The target is a DUF2190 domain-containing protein: MTTPILTKAFRAGEKISGFLIVKANEDGTVGLAKAKTDKILGAANAVGAESGDMLDIDQAGWSEVRCGANVAFGDLLTSDANSCAVVAAAGDRILGVAIKDGAAGDVIPFRVM

The starting minibinder is: SNPWLRGMTPSDIIEFLRRQIATYKKVGLSDEEILFVVKTNLRTILAENGEEYKYDALLAILKGIIAQ

The two are predicted to dock like this:
């Protein structure tokens, strides 16, 4: 059995490096998430995007993200100020679930939520 | 891969996931959201042990725990 992967393209409102967490901007572009309360859309793929270019963001299935702190298998993830994944607390917007342990700076797989 | 997950008995798996379920409830996830995450985690653990065939039986137990 296969779970379909849903990917949507968004216009980048700024340069976005790979594996960083992105948010919806009010103007319909995407930007770097910088707070755990931002409207998280997902993580950029390895290629990222230049300002004005299209960026594919996985909306379902598995994706990859850079860690901003230590995370563990099964942790719920949100964004820190550097658009990197950290462990979420109550009230945080959730990126997804860590599938693997990661240290700060690592790129790990996560299940999109 | 997560090699520290290898060698878990069914009892180890259930207790580990029970603690995760408690955390997810504390964070405020709905039962449906918790079930989504638990399915993912159980699949991962069973794959590390080559025991995917146990999925349905363990999931049934975990569904009962989530409903508590």
């Amino acid at each position: 059995m296969t779970t379909p992967i849903l990917t949507k393209a968004f216009r980048a409102g700024e340069k976005i490096s790979g594996f960083l967490i992105v948010k919806a901007n009010e103007d319909g572009t995407v930007g770097l998430a910088k707070a755990k309360t931002d409207k998280i859309l997902g993580a950029a793929n390895a290629v990222g995007a230049e300002s004005g270019d299209m960026l594919d963001i996985d909306q379902a299935g598995w994706s990859e993200v850079r860690c901003g702190a230590n995370v563990a298998f099964g942790d719920l993830l949100t964004s820190d100020a550097n658009s990197c994944a950290v462990v979420a607390a109550a009230g945080d917007r959730i990126l997804g679930v860590a599938i693997k342990d990661g240290a700060a700076g690592d790129v790990i797989p996560f299940r999109v939520m | 891969s997560n090699p520290w997950l290898r060698g878990m008995t069914p009892s180890d798996i259930i207790e580990f996931l029970r603690r995760q379920i408690a955390t997810y409830k504390k964070v405020g996830l709905s039962d449906e959201e918790i079930l989504f995450v638990v399915k993912t985690n159980l699949r991962t653990i069973l794959a590390e042990n080559g025991e995917e065939y146990k999925y349905d039986a363990l999931l049934a137990i975990l569904k009962g725990i989530i409903a508590q």

All structures and binding outcomes here are a model's predictions, not measurements.

## Variant 1

With Tyr24His + Phe36Tyr, the binder is predicted to bind far more weakly than the starting design, our first baseline. In that design, Tyr24 hydrogen-bonds to the target's Gly74 backbone and rests against Leu76, while binder Phe36 lies on target Arg111 and Met113. The variant has no reliable placement, so neither substitution can be singled out.

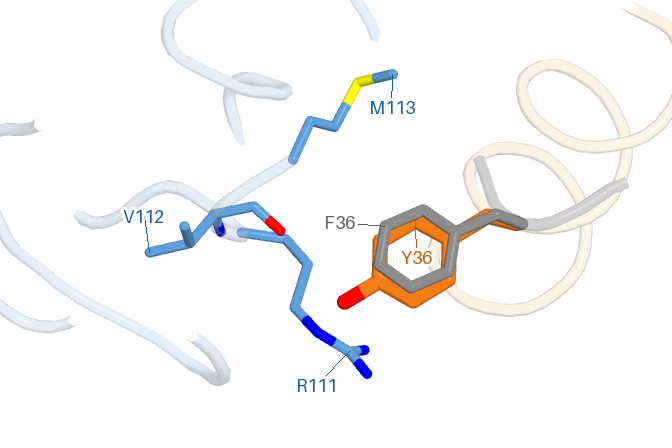
Phe36Tyr is overlaid on the baseline pose, with the old side chain gray, the new one orange, and target Arg111, Val112 and Met113 blue. Throughout, dashed lines are the polar contacts of just the one model drawn; the text follows the consensus of the predictions, so the two can differ.

## Variant 2

Tyr24Phe + Thr44Phe is strongly unfavorable for predicted binding. Position 24 loses its hydroxyl, and a bulky ring replaces the small threonine beside target Phe73. A lost hydrogen bond or crowding could be responsible, but the pose is too uncertain to tell.

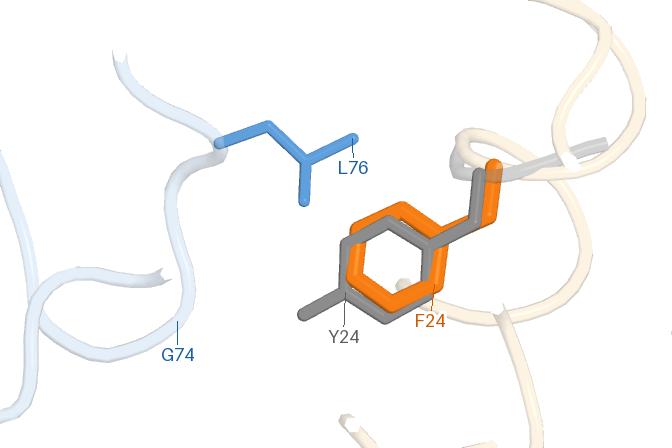
Tyr24Phe is overlaid on the baseline pose beside target Gly74 and Leu76.

## Variant 3

For Asn2Lys + Thr44Met, the computed outcome is negative. In the binder's opening loop, Asn2 hydrogen-bonds to the target backbone at Ile99 and Asp101, whereas Lys2 merely touches Asp101. Met44 adds target Ile99 to its Phe73 contact, but any benefit may be outweighed by the lost hydrogen bonds.

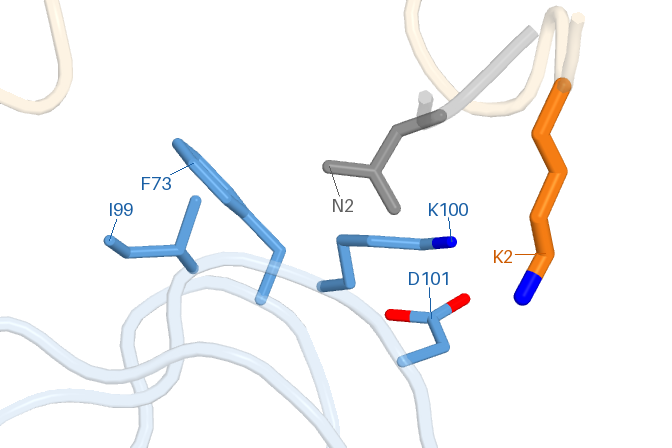
Asn2Lys is shown with target Phe73, Ile99, Lys100 and Asp101.

## Variant 4

The Tyr24Arg + Leu29Ala binder is expected to bind much more weakly than the baseline. Both original residues cover target Leu76, and a charged side chain and a tiny one probably suit this nonpolar patch poorly. No dependable pose emerges to confirm that.

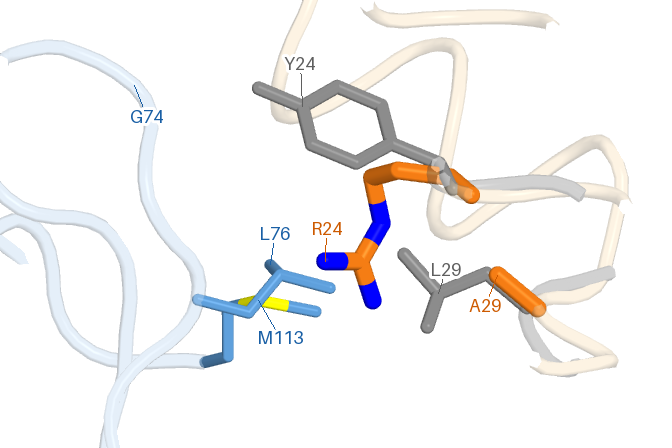
Tyr24Arg + Leu29Ala is overlaid on the baseline pose near target Gly74, Leu76 and Met113.

## Variant 5

Trp4Arg is favorable for predicted binding and becomes the baseline. The loop tryptophan touches target Phe73 and hydrogen-bonds to Asp101. Arginine gives up the aromatic contact but forms a salt bridge with that aspartate, suggesting that a complementary charge is worth more here than a large ring.

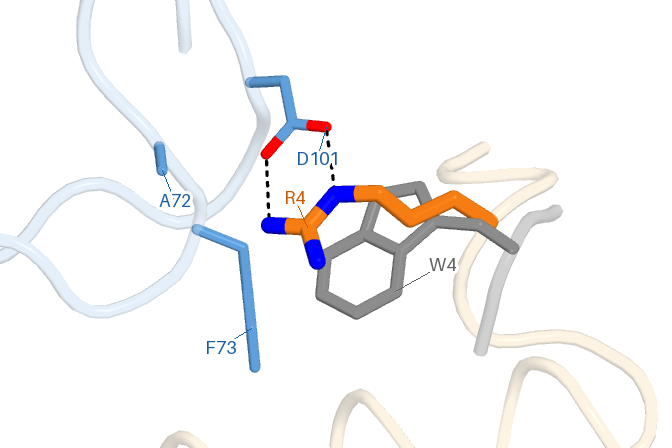
Trp4Arg is shown with target Ala72, Phe73 and Asp101.

## Variant 6

Thr44Ile + Tyr53Glu computes as positive for binding, and both substitutions carry forward. In helix 2, Ile44 keeps threonine's contact with target Phe73 and adds Ile99, although binder Phe36 leaves target Met113. A nonpolar side chain plausibly fits these neighbors better. Position 53, in helix 3, has no lasting target contact before or after, but may still contribute.

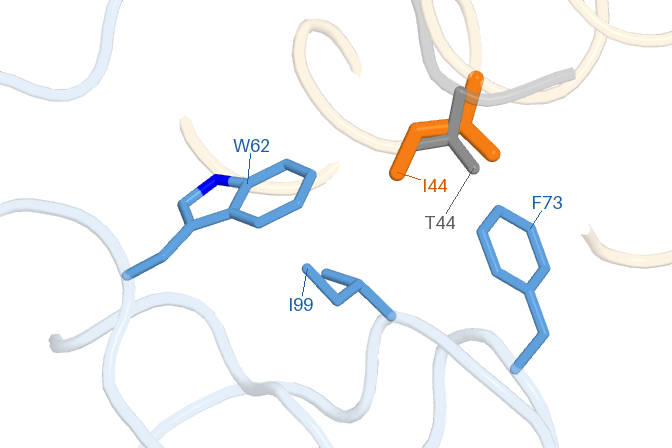
Thr44Ile is shown with target Trp62, Phe73 and Ile99.

## Variant 7

With Asp12Glu, the binder is predicted to bind about as strongly as the baseline, which stays in place. This helix 1 side chain lengthens and keeps its charge, and neither form steadily engages the target.

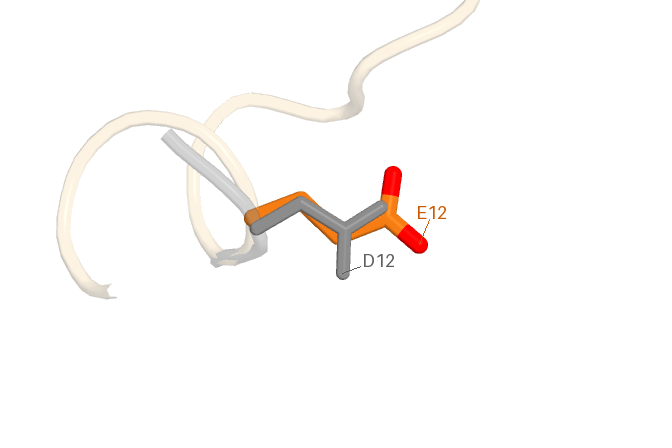
Asp12Glu is shown with no target residue close enough to draw.

## Variant 8

Ser1Gln has essentially no effect on modelled binding and is not kept. Both polar residues only graze target Lys100 from the tip of the chain.

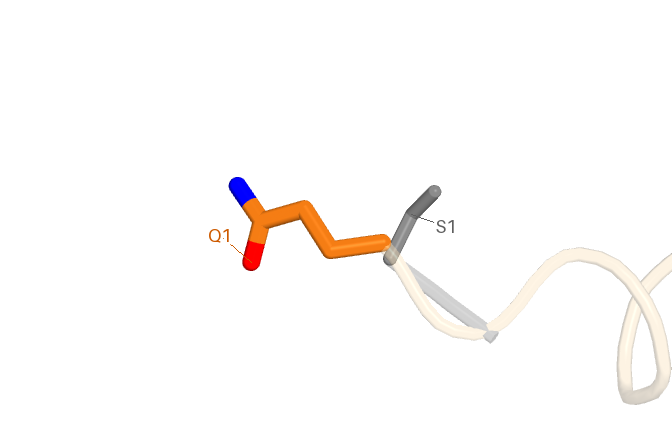
Ser1Gln is shown with no target residue within drawing range.

## Variant 9

The computed outcome for Asn2Asp + Phe16Leu is negative. Binder Asn2 hydrogen-bonds to the target's Ile99 backbone and touches Lys100, while its replacement puts a negative charge near target Asp101. Repulsion is a likely cost. Leu16 still meets target Phe73, though perhaps less fully than the ring it replaces.

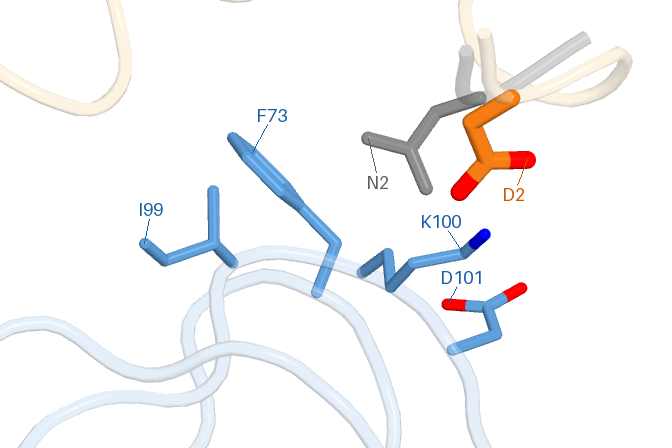
Asn2Asp is shown with target Phe73, Ile99, Lys100 and Asp101.

## Variant 10

The Phe36Tyr + Asn41Phe binder is predicted to bind far more weakly than the baseline. Tyr36 adds hydrogen bonds to target Arg111 and the Val112 backbone. Phe41 spreads beyond target Phe73 to Gly74, Val97, Ala98 and Ile99. Meanwhile, binder Asn2 loses its hold, and binder Gln20 shifts its hydrogen bond from the target's Phe73 backbone to Gly74. The extra contacts may reflect crowding rather than a better fit.

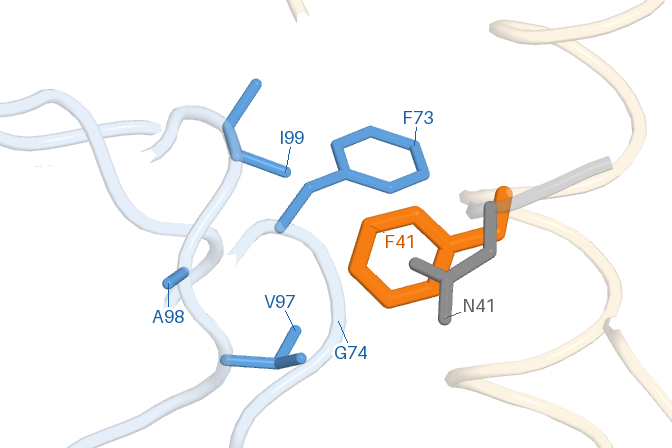
Asn41Phe is shown with target Phe73, Gly74, Val97, Ala98 and Ile99.

## Variant 11

Leu5Tyr is strongly unfavorable in the prediction. Either residue contacts target Phe73, but with tyrosine, binder Asn2 loses its hydrogen bond to the target's Ile99 backbone. The larger ring may disturb the opening loop, although the contacts hardly explain so large a drop.

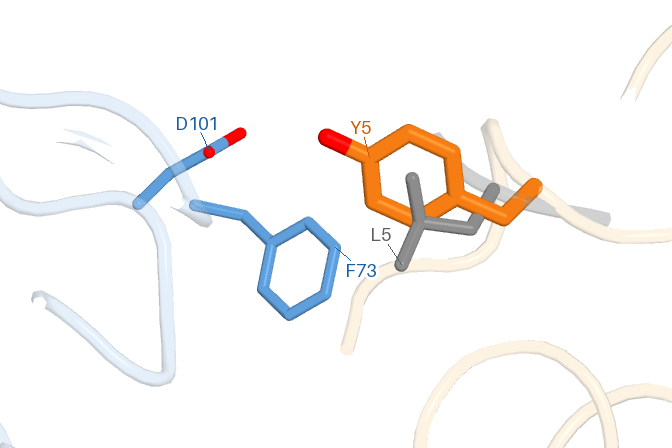
Leu5Tyr is shown with target Phe73 and Asp101.

## Variant 12

Ser1Asp + Tyr24Val computes as sharply negative for binding. Position 1 still only brushes target Lys100. Val24 keeps the contact with target Leu76 but cannot supply tyrosine's hydrogen bond to the Gly74 backbone, which makes it the likelier cause.

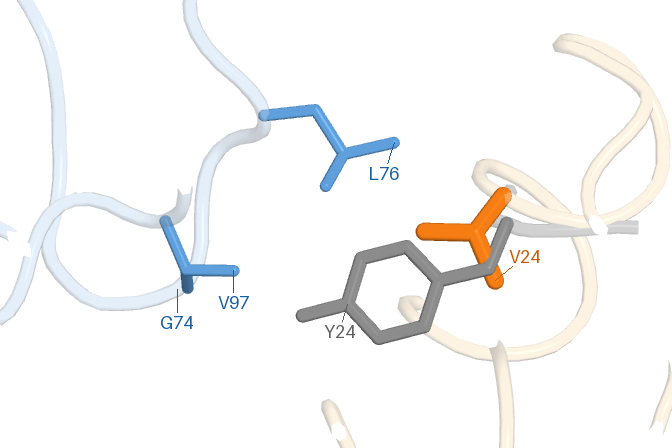
Tyr24Val is shown with target Gly74, Leu76 and Val97.

## Variant 13

With Val37Tyr + Arg43Tyr, expected binding is weaker than the baseline's. Val37, in helix 2, sits against target Val97 and Met113, and tyrosine also reaches Leu76, Gly96 and Arg111. Position 43 makes no steady contact in either form. The site may prefer a compact nonpolar residue at 37, but losing the charge at 43 could also matter.

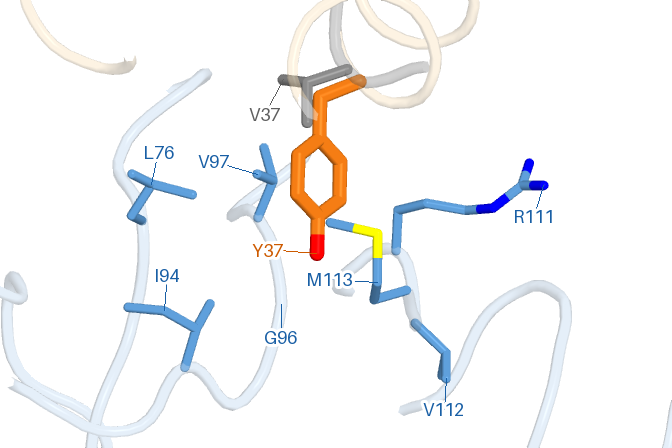
Val37Tyr is shown with target residues including Leu76, Gly96, Val97, Arg111 and Met113.

## Variant 14

Arg4Tyr + Leu5Ile is highly unfavorable for modelled binding. Arg4's salt bridge to target Asp101 and Leu5's contact with target Phe73 both disappear. The binder adopts a different pose, with both new residues against target Leu76, which suggests that the original pair helps set its orientation.

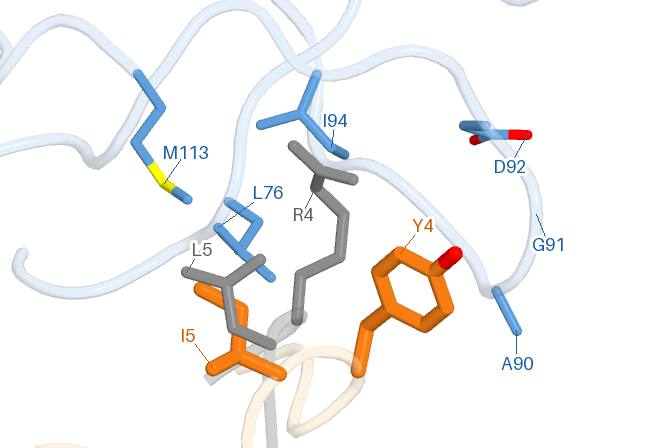
Arg4Tyr + Leu5Ile is shown near target Leu76, Ala90, Ile94 and Met113, with the old binder overlaid on the new pose.

## Variant 15

Gln20His + Ile44Leu gives a negative computed outcome. In helix 1, Gln20 hydrogen-bonds to the target's Phe73 backbone, whereas histidine simply rests against Gly74. Leu44 retains target Phe73 and Ile99 and adds Trp62, so the missing hydrogen bond is the more apparent cost, though it is not isolated.

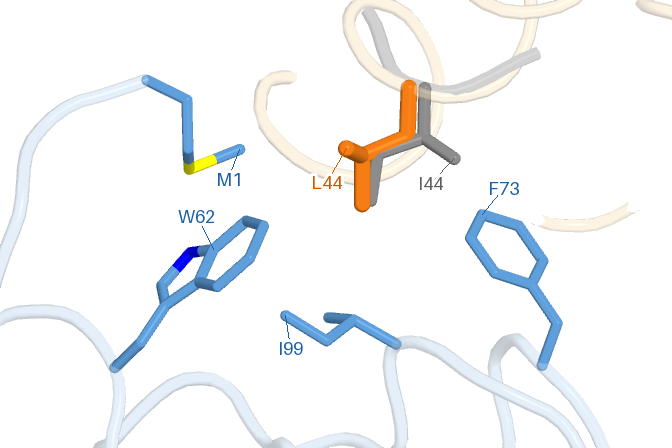
Ile44Leu is shown with target Met1, Trp62, Phe73 and Ile99.

## Variant 16

The Asn41His binder is predicted to bind much more weakly than the baseline. Histidine keeps asparagine's contact with target Phe73, reaches Val97, and hydrogen-bonds to the Gly74 and Ala98 backbone. Binder Gln20 loses its bond to target Phe73. As with Phe41, a rigid ring may fit poorly so close to the target's main chain.

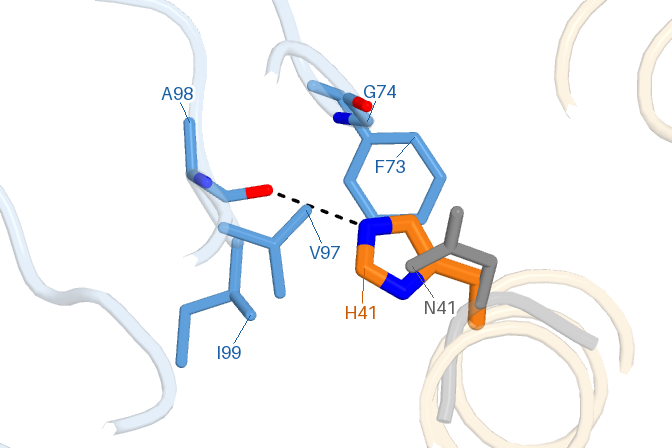
Asn41His is shown with target Phe73, Gly74, Val97, Ala98 and Ile99.

## Variant 17

Lys39Glu + Asn41Leu is favorable for predicted binding, and both substitutions join the baseline. Leu41 touches target Gly74 as well as Phe73, and binder Phe36 regains target Met113. The gain comes even though binder Asn2 loses its contacts and Gln20 its bond to target Phe73, so those losses alone are unlikely to explain the earlier setbacks at position 41. Leucine may offer nonpolar contact without a ring's rigidity. Position 39 has no steady target contact, but its charge reversal could contribute.

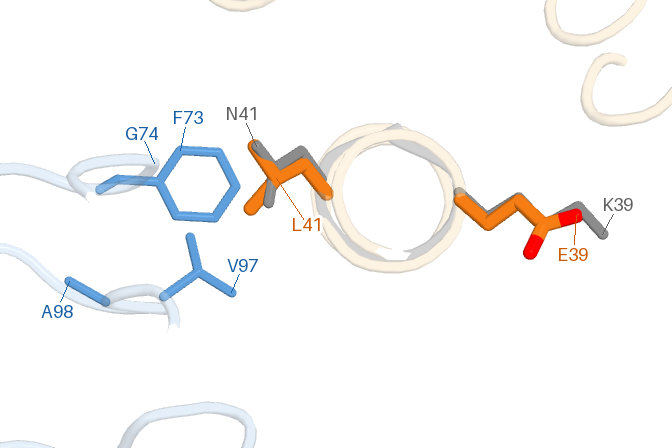
Lys39Glu + Asn41Leu is shown with target Phe73, Gly74, Val97 and Ala98.

## Variant 18

For Leu5Gln + Tyr24Leu, the computed outcome is strongly negative. Polar Gln5 leaves target Phe73, while Leu24 stays on target Leu76 without the hydrogen bond to Gly74. Binder Arg4 also loses its salt bridge, and binder Val37 its contact with target Val97, suggesting a broadly loosened interface.

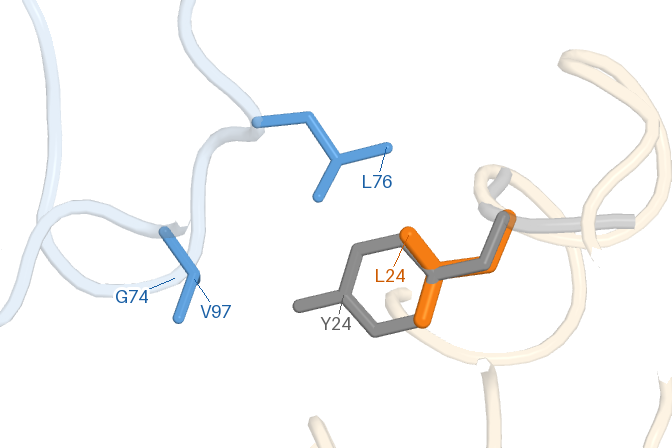
Tyr24Leu is shown with target Gly74, Leu76 and Val97.

## What the predictions favor

The best design is variant 17, which carries Trp4Arg + Lys39Glu + Asn41Leu + Thr44Ile + Tyr53Glu. It is predicted to bind far better than the start, with a confidently modelled interface.

Its sequence is: SNPRLRGMTPSDIIEFLRRQIATYKKVGLSDEEILFVVETLLRIILAENGEEEKYDALLAILKGIIAQ

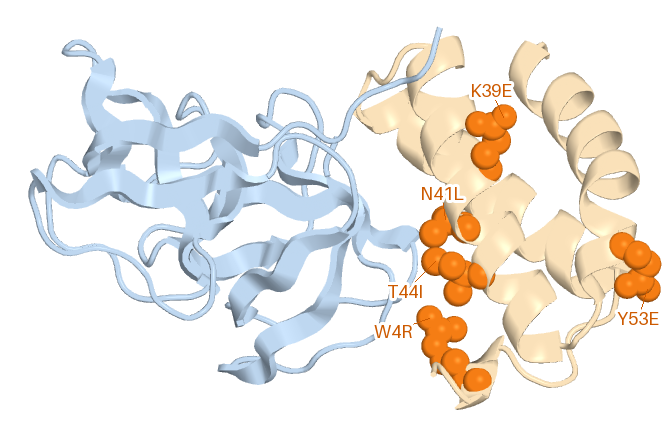
The final complex shows the target in pale blue, the binder in pale orange and the substituted side chains as orange spheres.

The predictions favor a nonpolar cluster around target Phe73, formed by binder Leu5, Phe16, Leu41, Ile44 and Ile45. Aliphatic residues appear to suit 41 and 44, though each arrives with a second substitution. Binder Tyr24, Val27 and Leu29 cover target Leu76, while binder Phe36 and Val37 together cover target Val97, Arg111 and Met113.

Polar contacts complete the site. Binder position 4 favors arginine opposite target Asp101, the only gain traced to a single substitution. Binder Gln20 and Tyr24 hydrogen-bond to the target's Gly74 backbone, and binder Thr40 to target Arg111.

The predictions argue against rings at binder positions 5 and 41 and, less certainly, against bulk at 37 or a negative charge at 2. They also favor keeping Tyr24, since every variant that replaces it fares far worse, although each carries a second change.